# Substitutions in a nanobody against a bacterial toxin

The target is a bacterial toxin: MKTIVWDNEKNLKLKAERGVSFEDVLFHIMRGDILDLLGHPGKKHKHQQLMVVRINDYAYLVPFVETENEILLKTIIPSRKATKNYLSEDE

The starting nanobody, numbered sequentially along its chain: QLQLVESGGGLVQAGGSMRLSCAASGSIINYIMGWHRQAPGKQRELVAAIQNDVTSYDDSVKGRFTISRDNTKNTVYLQMNSLKVEDTAVYYCAYLELGRDVPIYWGQGTQVTVSS

Folding the sequences together gives this model.
Amino acid sequence: MKTIVWDNEKNLKLKAERGVSFEDVLFHIMRGDILDLLGHPGKKHKHQQLMVVRINDYAYLVPFVETENEILLKTIIPSRKATKNYLSEDE
Amino acid sequence: QLQLVESGGGLVQAGGSMRLSCAASGSIINYIMGWHRQAPGKQRELVAAIQNDVTSYDDSVKGRFTISRDNTKNTVYLQMNSLKVEDTAVYYCAYLELGRDVPIYWGQGTQVTVSS
Repeated sequence: MKTIVWDNEKNLKLKAERGVSFEDVLFHIMRGDILDLLGHPGKKHKHQQLMVVRINDYAYLVPFVETENEILLKTIIPSRKATKNYLSEDE
Repeated sequence: QLQLVESGGGLVQAGGSMRLSCAASGSIINYIMGWHRQAPGKQRELVAAIQNDVTSYDDSVKGRFTISRDNTKNTVYLQMNSLKVEDTAVYYCAYLELGRDVPIYWGQGTQVTVSS
């Protein structure tokens, strides 16, 4: 069992600059709006994973790092490409 | 896998208040817990979610509903104030175990009926 956590200063900045927050991510995870979970095995010196989350009919990329007890959310990135690929009815 | 038992539902007049309880068969500390609801003929929708002290709500219930938990009793609560007829639904307690499949697990539900 792993707790979802994040940096509070980053969260405030995301809310102010992008109108989304890690609380929004938590809500949509619980709503069943995870569209995909993607791994990054050995591609870079960082081994971040990527969550694709639907928020308000748009797809967001949520990079995270997983430890034994925690899932640390790093940021929230709106993605036109992911919206097109996962929510195919944008047109 | 936790077993969830909802209670506290019933009939209430519009403008009234009601508190739902969800007793879990084990520790809830590391789960995302939530309340969903389903009105007749409608899709099940998330009402509120909680992890530790972080809460979030559907816009339709913000300011009226409060989700909380008591980890020592393995219990999640939903305090519902200023109830409206459109809040009438079966309310389900749920938890999410984050993993490869990301499954949501449900209780049996408790009926809430708001009369005008």

Every structure and binding effect described here is a computational prediction, not a measurement.

## 1. Q51E

The binder's Gln51, in CDR2, touches target Thr3, Ile4 and Leu26 and hydrogen-bonds to the Ile4 backbone. How would Q51E change engagement with the target?

It weakens predicted engagement, so the starting design remains the reference. Glu51 keeps Ile4 and Leu26 but loses Thr3 and the hydrogen bond. A negative charge is probably costly beside these nonpolar side chains.

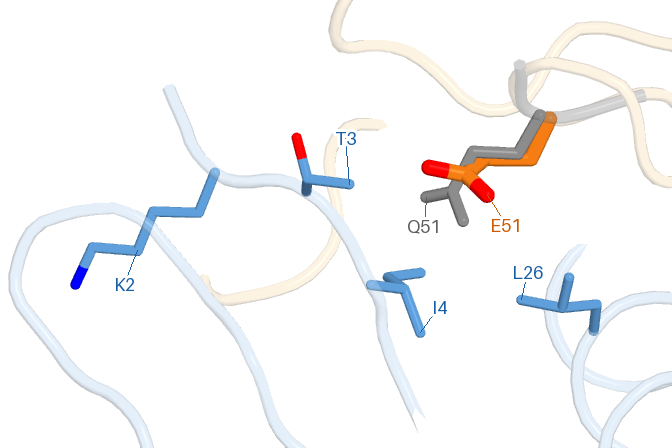
Q51E, with the old side chain gray, the new one orange, and target Lys2, Thr3, Ile4 and Leu26 blue. The close-ups each come from a single predicted structure, whose polar contacts are dashed; a bond that most other predictions lack is treated as absent in the text.

## 2. N52D

The binder's Asn52, in CDR2, only grazes target Thr3. Does N52D strengthen the binder's hold?

No, predicted binding stays roughly where it was, and the reference stands. Asp52 is just as peripheral, which may be why its charge is tolerated.

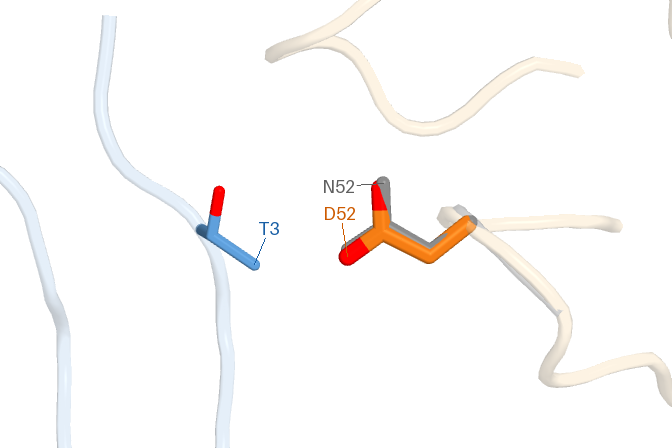
N52D beside target Thr3.

## 3. Y31R

The binder's Tyr31, in CDR1, rests against target Met1. Is Y31R a gain, a loss or neutral for binding?

It is a predicted gain, and this design becomes the reference. Arg31 still touches Met1, while binder Asn30 shifts its packing from Met1 to target Thr3 and binder Ile32 picks up target Ile4. These adjustments may help, but Arg31's own contacts do not explain the gain.

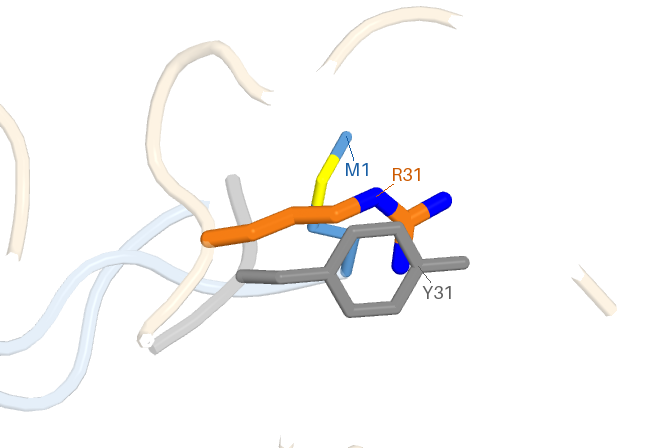
Y31R beside target Met1.

## 4. L98Y

The binder's Leu98, in CDR3, contacts target Ile4 and Ile71. Does L98Y favor or disfavor binding?

In the prediction it does neither, so leucine stays. Tyr98 retains Ile71 but loses Ile4. Any benefit of the larger ring may be offset by bringing a polar hydroxyl to a hydrophobic patch.

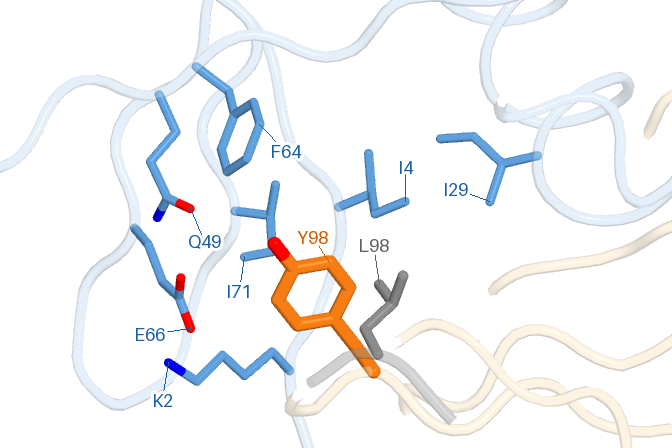
L98Y among target residues including Ile4, Phe64 and Ile71.

## 5. L96F

The binder's Leu96, in CDR3, lies against target Ile29 and Met30. Is L96F expected to increase affinity?

No, a large decrease is expected, and the reference stands. Phe96 keeps Ile29 but trades Met30 for target Ile34. Binder Gln51 also loses target Thr3, and binder Leu98 loses target Ile4, suggesting that the ring fits poorly and disturbs the surrounding packing.

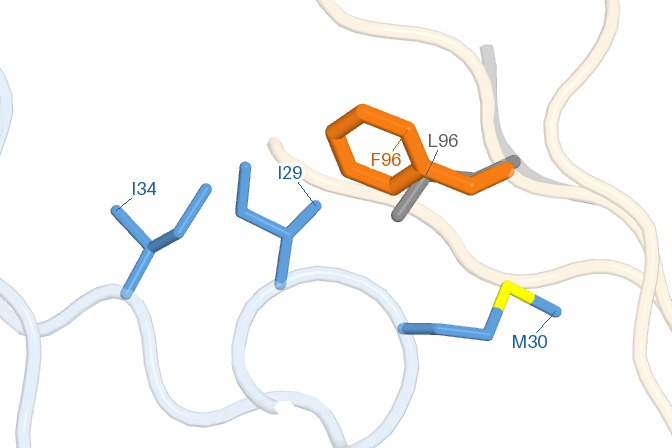
L96F with target Ile29, Met30 and Ile34.

## 6. L98F

The binder's Leu98 still touches target Ile4 and Ile71. Is binding better after L98F, or not?

Predicted binding is better, and L98F joins Y31R in the reference. Phe98 keeps both contacts and adds target Met51 and Phe64. The ring probably fills this hydrophobic patch more fully than leucine, without tyrosine's hydroxyl to accommodate.

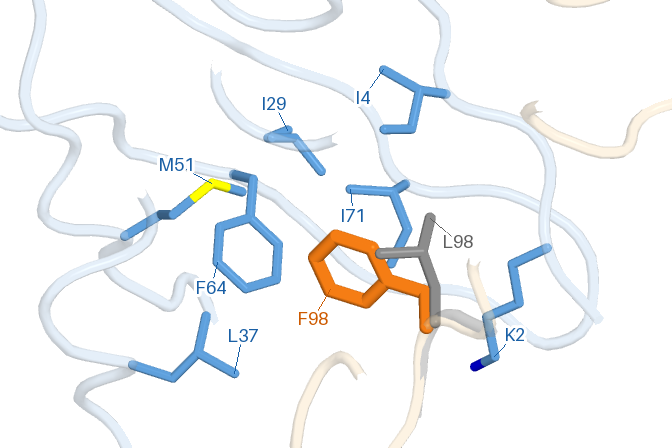
L98F among target residues including Ile4, Met51, Phe64 and Ile71.

## 7. N30Y

The binder's Asn30, in CDR1, touches target Met1 and Thr3 in the current reference, hydrogen-bonding to the latter. How would N30Y change engagement?

It weakens modelled engagement, so asparagine stays. Tyr30 retains only Met1. The short amide seems better placed than a long ring to pair with the threonine.

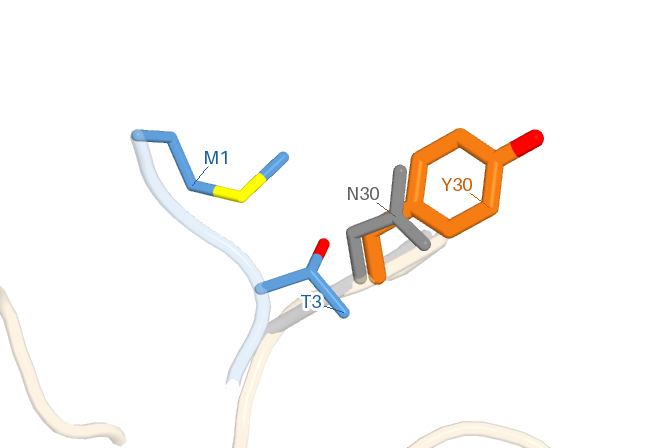
N30Y with target Met1 and Thr3.

## 8. Y95R

The binder's Tyr95, at the base of CDR3, has only marginal contact with target Met30. Does Y95R strengthen the binder's hold?

No, predicted binding gets much weaker, and the substitution is dropped. Arg95 hardly reaches Met30 either, and binder Ile104 loses its contact with that residue. The tyrosine may act indirectly by supporting the loop's shape.

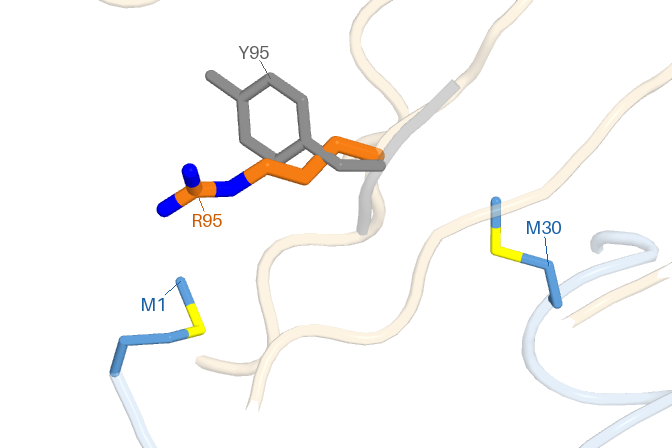
Y95R with target Met1 and Met30.

## 9. Q51Y

The binder's Gln51 meets target Thr3, Ile4 and Leu26, with a hydrogen bond to the Ile4 backbone. Is Q51Y a gain, a loss or neutral?

It is a large predicted loss, so glutamine stays. Tyr51 loses Thr3 but keeps Ile4, Leu26 and a hydrogen bond to the same backbone. That bond is apparently not enough, and the ring's bulk is a likely problem.

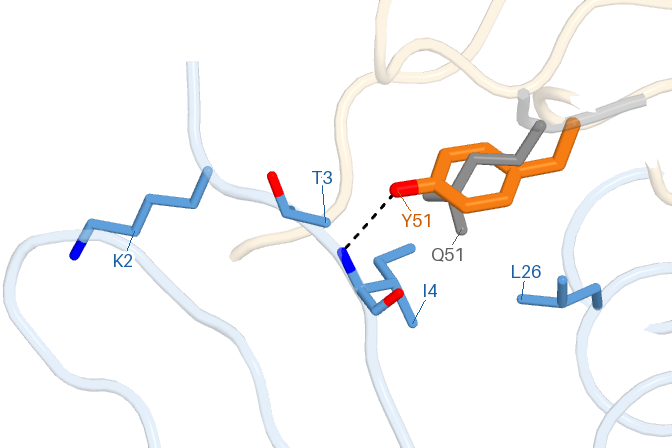
Q51Y with target Lys2, Thr3, Ile4 and Leu26.

## 10. F98V

The binder's Phe98 nestles among target Ile4, Met51, Phe64 and Ile71. Does F98V favor or disfavor binding?

It strongly disfavors predicted binding, and the reference keeps phenylalanine. Val98 reaches only Ile71. Although hydrophobic, valine is probably too short to span the patch.

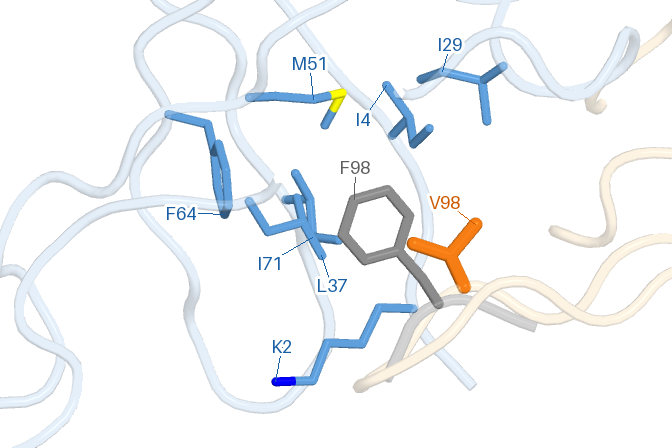
F98V among target residues including Ile4, Met51, Phe64 and Ile71.

## 11. Q51G

Q51G removes the binder side chain that meets target Thr3, Ile4 and Leu26. Is it expected to increase affinity?

No, little change is expected, and the reference stands. Gly51 loses the hydrogen bond and merely brushes Thr3 and Leu26. Among other shifts, binder Asn30 gains backbone-to-backbone hydrogen bonds with target Lys2 and Thr3, which may compensate.

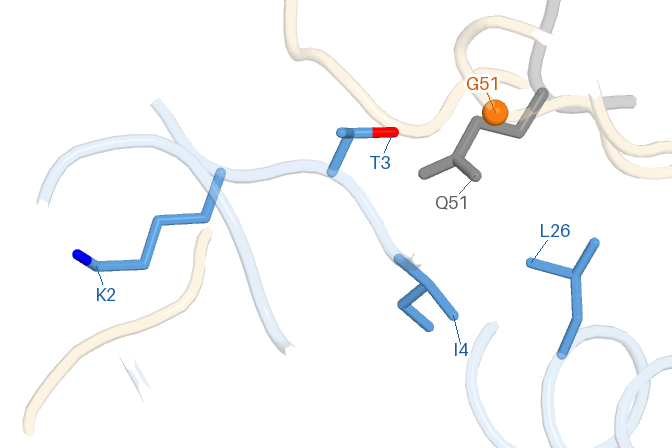
Q51G with target Lys2, Thr3, Ile4 and Leu26.

## 12. I32L

The binder's Ile32, in CDR1, contacts target Ile4 and Met30. Is binding better after I32L, or not?

It is predicted to be better, and I32L joins Y31R+L98F in the reference. Leu32 keeps Met30 and exchanges Ile4 for target Leu26, which also gains contact with binder Val54 and loses it with binder Gln51. Moving the side chain's branch outward probably suits the target helix while preserving size and hydrophobicity.

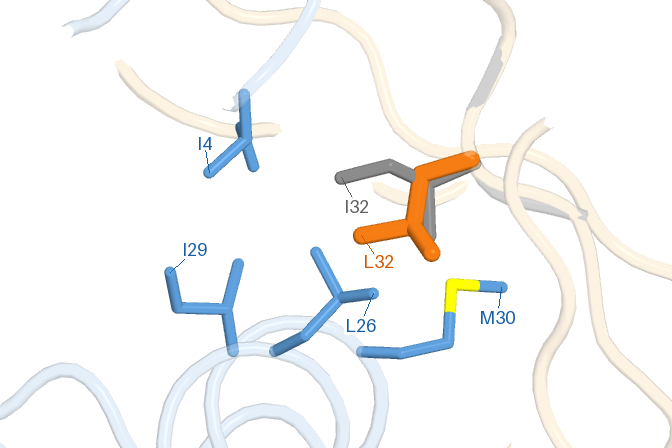
I32L with target Ile4, Leu26, Ile29 and Met30.

## 13. Y57A

The binder's Tyr57, in CDR2, skims target Phe27. How would Y57A change engagement?

It leaves computed engagement about unchanged and is not carried forward. Ala57 is similarly marginal, suggesting that the ring adds little to the interface.

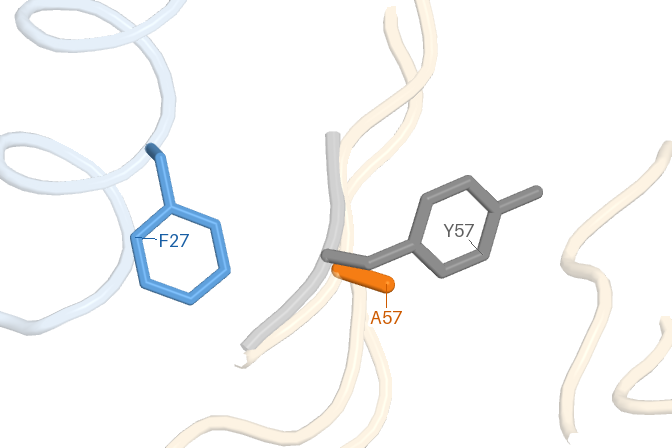
Y57A beside target Phe27.

## 14. Y95R

With Leu32 now in the binder, its Tyr95 still scarcely meets target Met30. Does Y95R strengthen the hold in this setting?

No, predicted binding gets weaker, and tyrosine stays. Arg95 only grazes target Met1 and Met30, which lose their contacts with binder Asn30 and Ile104, respectively. The repeated effect on Ile104 fits a supporting role for the tyrosine.

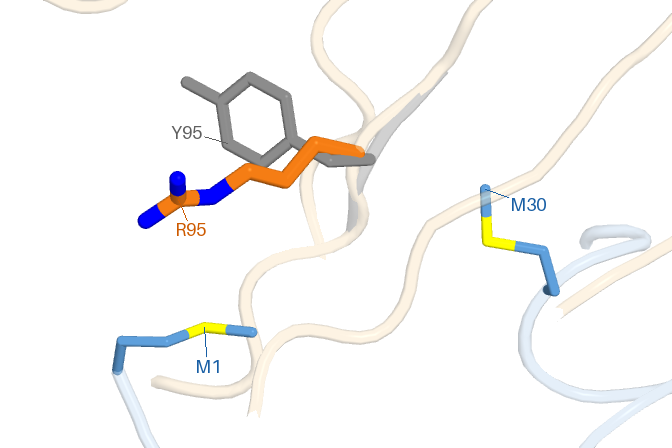
Y95R near target Met1 and Met30.

## 15. A49W

The binder's small Ala49, in CDR2, sits against target Met30. Is A49W a gain, a loss or neutral?

It is a large computed loss, so alanine stays. Trp49 touches target Glu23, Leu26, Phe27 and Met30, but binder Val54 loses Leu26 and binder Ser56 loses Phe27. The indole probably wins its contacts by crowding out its neighbors.

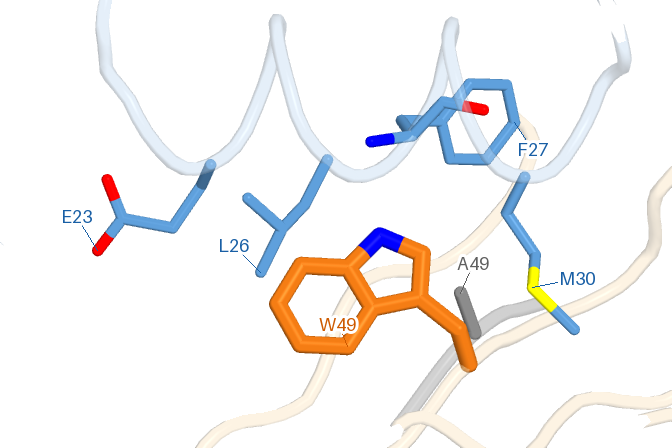
A49W with target Glu23, Leu26, Phe27 and Met30.

## 16. M33F

The binder's Met33, in CDR1, makes only glancing contact with target Met30. Does M33F favor or disfavor binding?

It is predicted to do neither, and the reference stands. Phe33 is equally uninvolved, so the ring seems to offer the target no useful new surface.

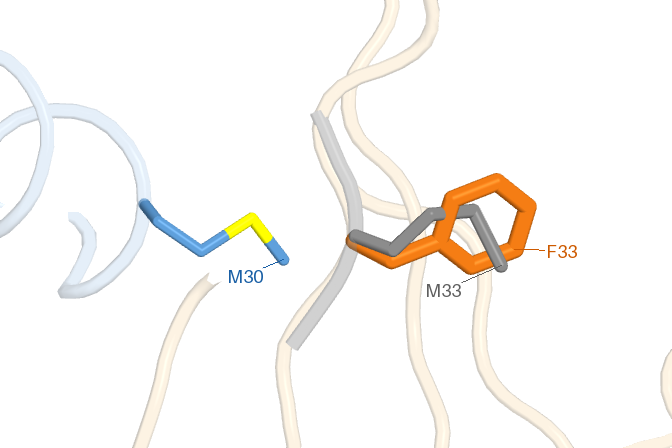
M33F beside target Met30.

## 17. L32F

The binder's Leu32 rests on target Leu26 and Met30. Is L32F expected to increase affinity?

No, a large decrease is expected, so leucine stays. Phe32 keeps both partners and adds target Ile29, so its contacts alone do not explain the drop. A rigid ring may be too large for a space that accepts isoleucine and leucine.

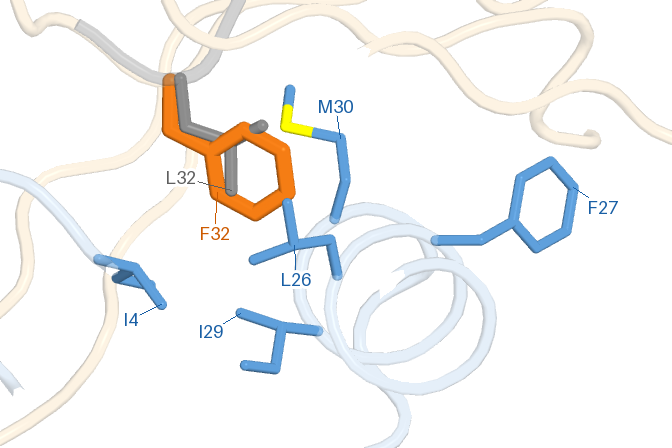
L32F among target residues including Leu26, Ile29 and Met30.

## 18. Q51W

The binder's Gln51 now touches target Ile4 and hydrogen-bonds to its backbone. Is binding better after Q51W, or not?

Predicted binding is far worse, and the reference stands. Trp51 leaves Ile4 for target Trp6, Leu26 and Phe27. Binder Leu46 loses target Phe27, and binder Ala49 moves from target Met30 to Phe27, suggesting that the bulky ring disrupts packing along the helix.

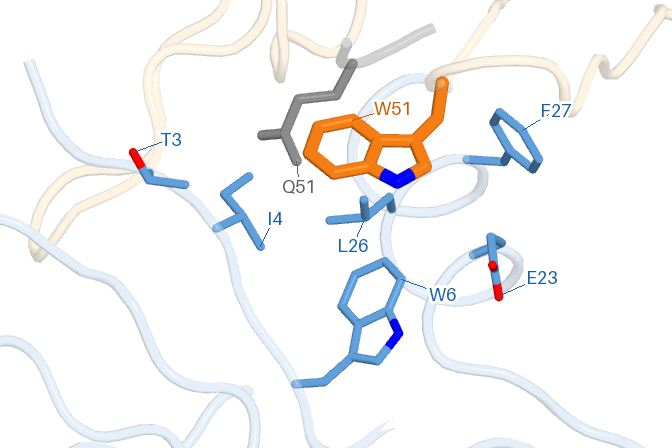
Q51W among target residues including Ile4, Trp6, Leu26 and Phe27.

## 19. Q51F

Q51F replaces the same binder glutamine, bonded to target Ile4, with a nonpolar ring. How would it change engagement?

It weakens predicted engagement, so glutamine stays. Phe51 touches target Ile4, Trp6 and Leu26 without the hydrogen bond. The binder shifts on the target, and its Leu46 and Ala49 lose target Phe27 and Met30, respectively. Again, a ring seems hard to accommodate here.

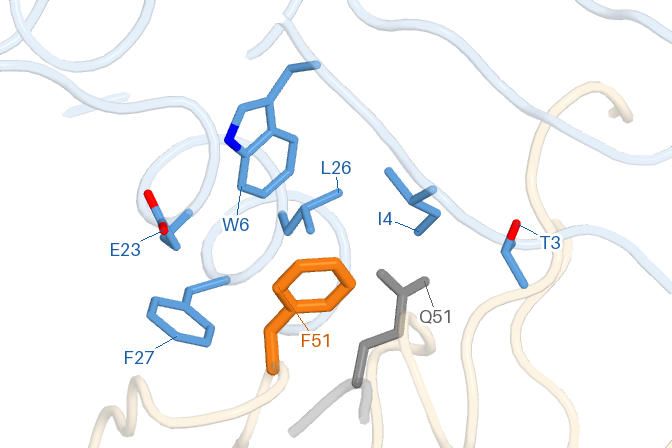
Q51F among target residues including Ile4, Trp6 and Leu26.

## What this target wants from a binder

The best design is Y31R+I32L+L98F. Its interface is confidently modelled, and it is predicted to bind far better than the starting design.

Its sequence is: QLQLVESGGGLVQAGGSMRLSCAASGSIINRLMGWHRQAPGKQRELVAAIQNDVTSYDDSVKGRFTISRDNTKNTVYLQMNSLKVEDTAVYYCAYLEFGRDVPIYWGQGTQVTVSS

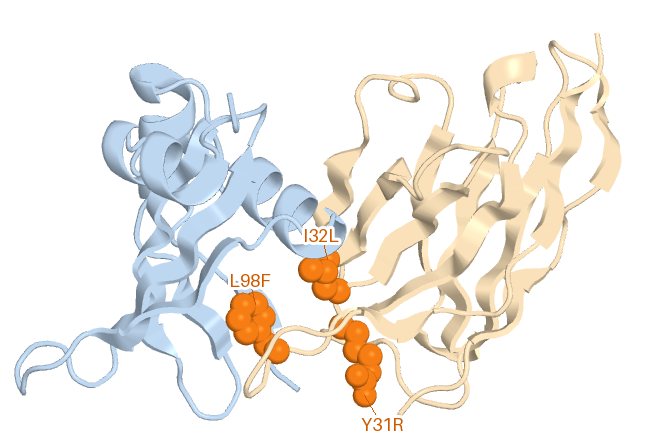
The final complex, with the target pale blue, the binder pale orange and the Y31R+I32L+L98F side chains as orange spheres.

The predictions favor closely fitted, mostly hydrophobic packing on the target helix bearing Leu26, Phe27, Ile29 and Met30. Binder Leu32, His36, Leu46, Ala49, Leu96 and Ile104 surround Met30, with His36 also hydrogen-bonding to its backbone. Of the residues compared, leucine does best at binder positions 32 and 96 and alanine at 49, while the aromatic replacements fare far worse.

Binder position 98 does reward a nonpolar ring, which lies against target Met51 and Ile71 in the final model. Phenylalanine leads, tyrosine only matches leucine, and valine falls far behind.

Near the target's N-terminus, the predictions favor binder Asn30 and Arg31 over tyrosines, and Gln51 over glutamate or an aromatic ring, although glycine does about as well at 51. The substitutions at peripheral binder positions 33, 52 and 57 change little. Sparse contact does not guarantee tolerance, however, as arginine in place of binder Tyr95 is disfavored in both settings.